Interviewer: The target is the FAD assembly factor SdhE from Pseudomonadota: MTNNIEIRRRRLKYRTSHTGTKETDILLGSFVEVFIESLDESEIQDFEDLLSIGNDPLVFNWIVSRESAPKEFDTPLLKKIQNHVVERDIL

The starting design is a 71-residue minibinder: SASDEVAKTEKKIRNARRLIANAEDEIRRLPGDSDQRRDLVTLLGTLQEILPEKYAELARRRAARAASGGQ

Folding the sequences together gives this model.
Amino acid sequence: MTNNIEIRRRRLKYRTSHTGTKETDILLGSFVEVFIESLDESEIQDFEDLLSIGNDPLVFNWIVSRESAPKEFDTPLLKKIQNHVVERDIL
Amino acid sequence: SASDEVAKTEKKIRNARRLIANAEDEIRRLPGDSDQRRDLVTLLGTLQEILPEKYAELARRRAARAASGGQ
């Protein structure tokens, strides 16, 4: 049986390539491509919470560090995404 | 190196331009009253602020490369 966390990883892969704005999906899809298999359950939960906001411009601003995320979203997972964008010279 | 910094900035500009073009194209296809279109217009505005910042950075990086003899 496929376990719960693997189902959640597959769902995250789908969401970050198909269901958000293309602009946000390109940043998050790039991150997912590298990191999704190494994220633990807490990081998966944080990622799901981030995507559940339903405000892609706000999340985009946090990811590219043009606006500070509030404490409940300023997680180690968000920091990994931000660092990925910087280290890969994405934007 | 100075040449590496120029190349990194050029990449960021290409990516920003691609994101802008994608947003503009999608905005043209969406209903005027959709939440998705409103979000894309906001995102486009952010990208349009980012792009000139990158061109200013590119100009600085190119000047630094020229001062270092193209290194």

Where do they meet?

Designer: Binder helix 1 runs past the target's Glu23 and Ile26 and its tail, Arg88 to Leu91. Helix 2 covers the target's Thr21, Pro57, Phe60 and Arg66. Every structure and outcome here is computed, and none is confirmed by experiment.

Interviewer: With that design as the baseline, what does A23I do?

Designer: Predicted binding is far weaker. Binder Ala23, in helix 1, hydrogen-bonds through its backbone to target Glu23. Isoleucine yields no reliable pose, perhaps because a branched side chain crowds that close approach.

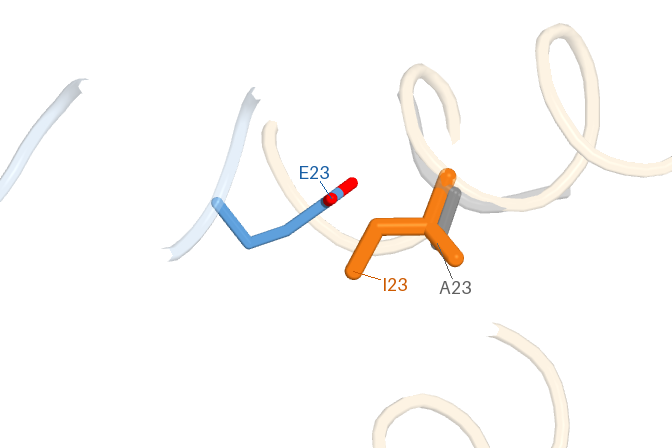
A23I overlaid on the earlier pose near target Glu23, with the old side chain gray, the new one orange and target residues blue. Each close-up shows one of several predicted models, with close polar atoms joined by dashes; the description keeps to bonds found in a majority of the models.

Interviewer: And A23K with L43Q?

Designer: The variant scores far below the baseline, and its placement is uncertain. Lysine adds bulk at position 23, while glutamine puts a polar group where helix 2's Leu43 lies against target Glu23 and Phe60. Either could be responsible.

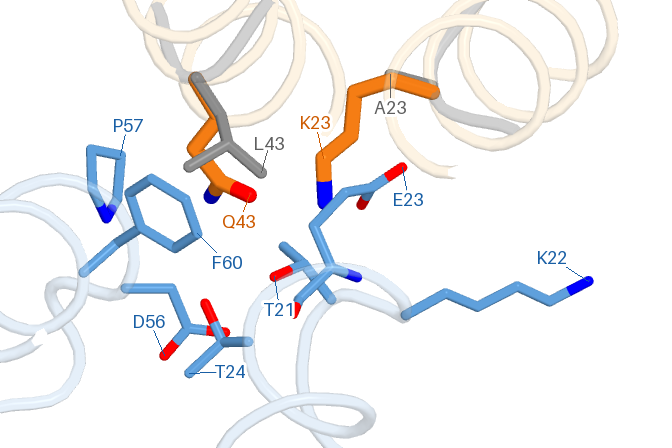
A23K and L43Q overlaid on the earlier pose near target Glu23, Pro57 and Phe60.

Interviewer: What about D4E with K11E?

Designer: Together they are expected to hurt badly, and no dependable pose emerges. Binder Asp4 has no steady contact, but Lys11 hydrogen-bonds to the target's Arg88 backbone and rests against Asp89. Reversing its charge beside that aspartate is the likelier cause.

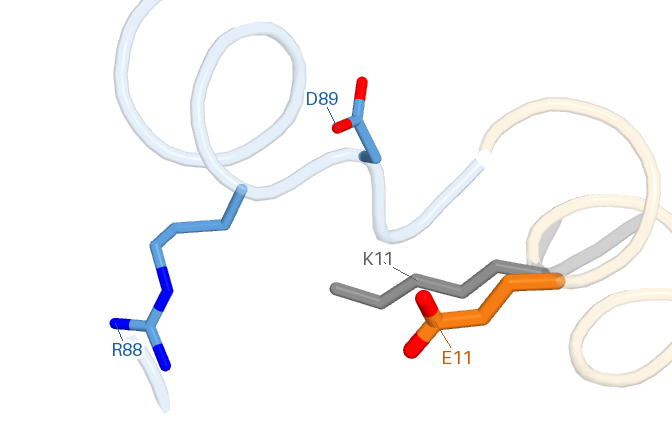
K11E beside target Arg88 and Asp89.

Interviewer: How does K8R with L40T fare?

Designer: The modelled interface improves greatly, making this the new baseline. In helix 1, Arg8 leans on target Asp89 as the lysine does. In helix 2, Leu40 rests on target Thr21, whereas the smaller threonine only grazes Thr21 and Glu23. Binder Leu43 trades target Glu23 for Thr21 and Pro57, suggesting that helix 2 settles differently. This variant cannot separate the two mutations.

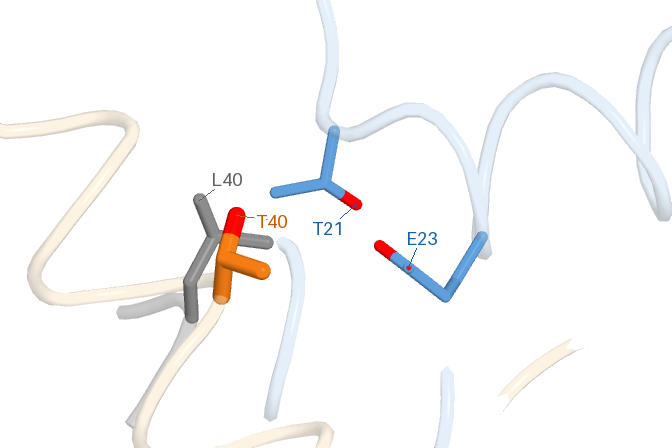
L40T near target Thr21 and Glu23.

Interviewer: What happens with R8M?

Designer: It is predicted to weaken binding sharply. Methionine still touches target Asp89, but it is neutral, so the lost charge attraction may explain the drop.

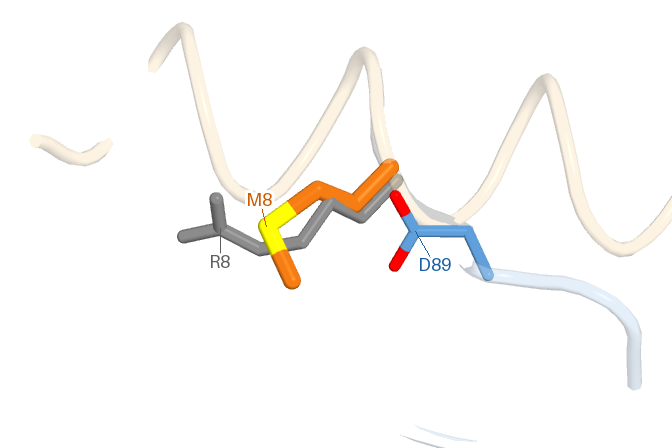
R8M beside target Asp89.

Interviewer: And E5L with K12R?

Designer: Predicted binding is stronger, and both mutations join the baseline. Position 5 has no steady contact either way. Arg12 keeps the lysine's packing against target Asp89 and Leu91, adding a salt bridge to Asp89 and a hydrogen bond to the Val86 backbone. Binder Arg8 gains the same two bonds, and binder Glu26 pairs with target Lys22. The contacts point toward K12R, though it isn't isolated.

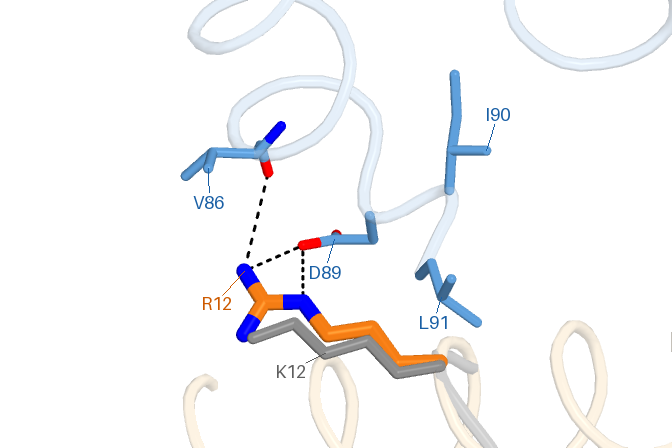
K12R among target Val86, Asp89, Ile90 and Leu91.

Interviewer: What does R12Q with E26K do?

Designer: The modelled interface deteriorates severely. Gln12 retains the packing but loses both of arginine's bonds, and Arg8 also lets go of target Val86. Further along helix 1, Lys26 gives up the salt bridge to target Lys22 and only brushes the area, plausibly through charge repulsion.

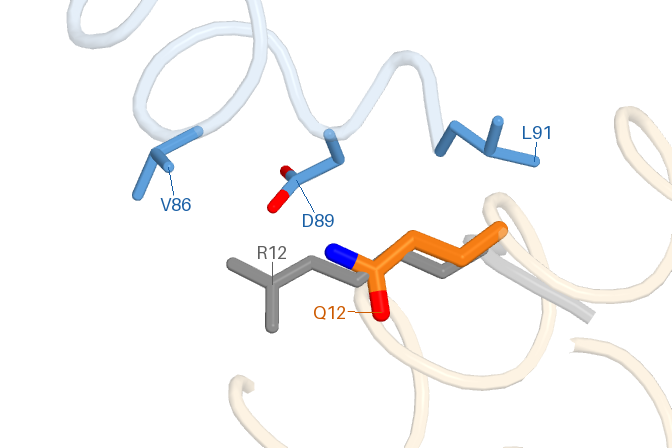
R12Q near target Val86, Asp89 and Leu91.

Interviewer: How about T40Y with I50Y?

Designer: That pair scores far below the baseline and has no trustworthy pose. Both put large rings on helix 2, where Thr40 skims target Thr21 and Ile50 lies against Arg66. Crowding is possible at either spot.

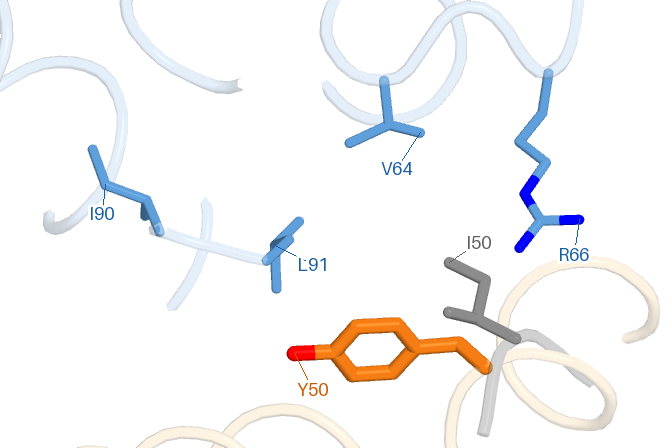
I50Y near target Val64, Arg66, Ile90 and Leu91.

Interviewer: And R8Y?

Designer: It is expected to hurt greatly, leaving the binder's placement unresolved. Tyrosine cannot reproduce arginine's salt bridge to target Asp89, which fits a preference for positive charge here.

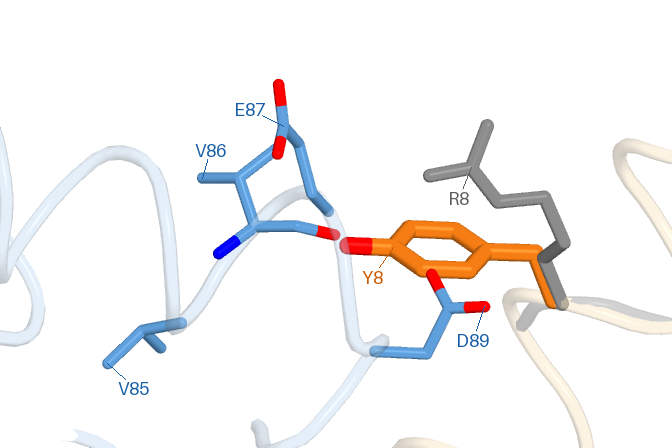
R8Y overlaid on the earlier pose near target Val86 and Asp89.

Interviewer: What comes of L43I?

Designer: It is predicted to strengthen binding and enters the baseline. Isoleucine keeps leucine's contacts with target Thr21, Pro57 and Phe60 and adds Glu23. Binder Thr46 gains a hydrogen bond to target Asn61, although Glu26 loses its salt bridge to target Lys22. Branching nearer the backbone seems to suit this patch.

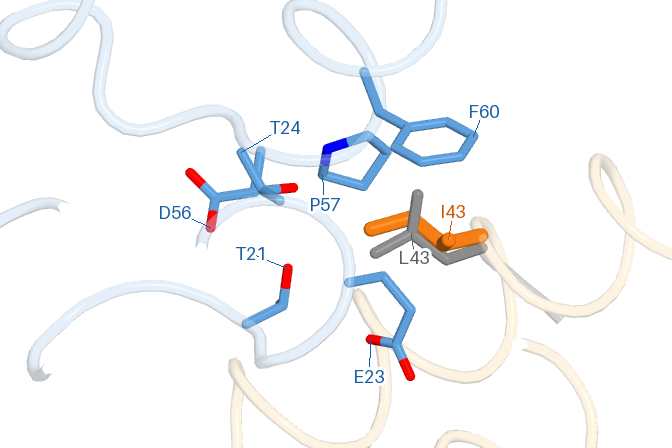
L43I among target Thr21, Glu23, Pro57 and Phe60.

Interviewer: And R8D with I50Y?

Designer: Predicted binding is weaker. Asp8 forfeits arginine's bonds and sets a negative charge beside target Asp89. Tyr50 leaves target Arg66 to pack and hydrogen-bond with Leu91, while binder Asn15 and Leu19 lose contacts. The contacts don't settle why this costs less than R8M alone.

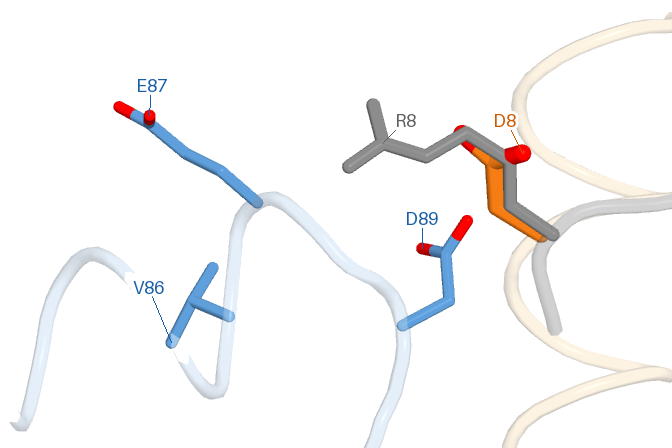
R8D near target Val86, Glu87 and Asp89.

Interviewer: What about T40L with I43L?

Designer: Restoring both leucines scores far below the baseline. Leu40 presses on target Thr21 again, and Leu43 loses Thr21 and Pro57. The drop exceeds the gain from L43I, suggesting that the smaller Thr40 matters too, perhaps by letting residue 43 reach those partners.

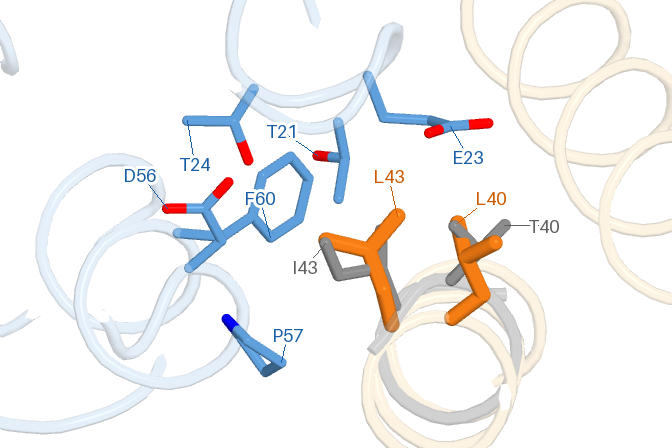
T40L and I43L near target Thr21, Glu23, Pro57 and Phe60.

Interviewer: How does L19R fare?

Designer: The modelled interface deteriorates sharply. Helix 1's Leu19 packs against target Glu23 and Ile26. Arginine gains a salt bridge to Glu23 and a hydrogen bond to the Ile90 backbone, but abandons Ile26, and binder Asn15 and Ala23 lose their hydrogen bonds. The new polar contacts apparently cannot repay those losses.

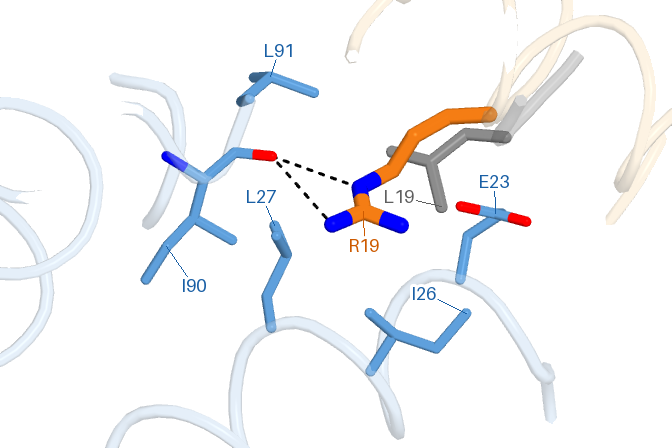
L19R among target Glu23, Ile26 and Ile90.

Interviewer: And E49D?

Designer: Predicted binding is essentially unchanged, so the baseline keeps Glu49. The shorter aspartate hardly reaches target Arg66, losing the salt bridge from helix 2. Binder Glu53 also pairs with that arginine, which may cushion the loss.

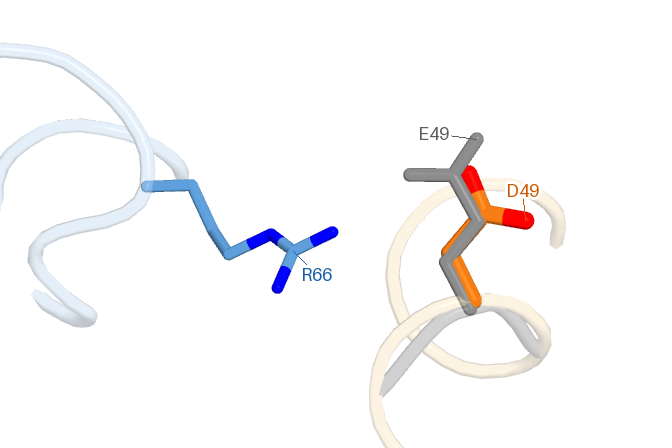
E49D beside target Arg66.

Interviewer: What does N15Y with R29E do?

Designer: The pair is expected to hurt substantially. Binder Asn15 hydrogen-bonds to the backbone of target Asp89 and Ile90, whereas tyrosine merely rests on Ile90, and Arg8 loses its bond to target Val86. R29E removes a like charge near target Lys22 without gaining a steady contact. The lost hydrogen bonds seem the likelier cause.

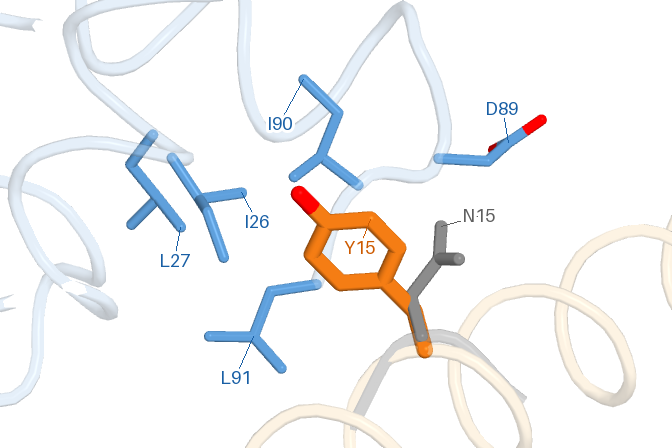
N15Y near target Asp89, Ile90 and Leu91.

Interviewer: And R12S?

Designer: It scores level with the baseline, which keeps Arg12. Serine replaces arginine's contacts with a hydrogen bond to the target's Leu91 backbone, and binder Asn15 loses its bond to target Ile90. Arg12 thus looks dispensable, which shifts suspicion toward E26K in the R12Q variant, although glutamine need not behave like serine.

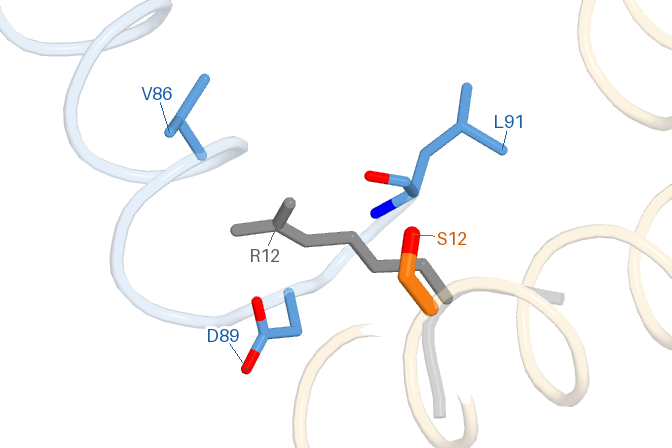
R12S near target Val86, Asp89 and Leu91.

Interviewer: Which design comes out best overall?

Designer: The one carrying E5L, K8R, K12R, L40T and L43I: SASDLVARTEKRIRNARRLIANAEDEIRRLPGDSDQRRDTVTILGTLQEILPEKYAELARRRAARAASGGQ

It scores far above the start, and its predicted interface is confident.

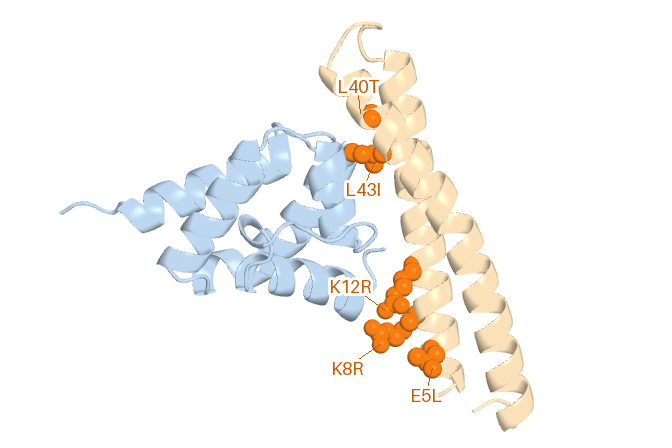
The final complex, with the target pale blue, the binder pale orange and side chains that differ from the start as orange spheres.

Interviewer: So what does this target want from a binder?

Designer: Along helix 1, the predictions favor positive charge and hydrogen-bond donors facing the target's tail: Arg8 most clearly, and probably Lys11 and Asn15. Position 12 accepts arginine or serine. They also favor hydrophobic Leu19 against target Ile26 and a small residue at binder position 23.

Along helix 2, they favor a compact Thr40 beside Ile43, which spans target Thr21, Glu23, Pro57 and Phe60. Binder Thr46 and Leu47 also cover Phe60, and Glu49 and Glu53 meet target Arg66, though the Glu49 bridge seems optional.

The predictions argue against neutral or acidic replacements for Arg8, bulk at positions 23 and 40, and trading Leu19's packing for a salt bridge. On evidence from paired mutations only, they also discourage glutamate at 11, tyrosine at 15, lysine at 26 and glutamine at 43.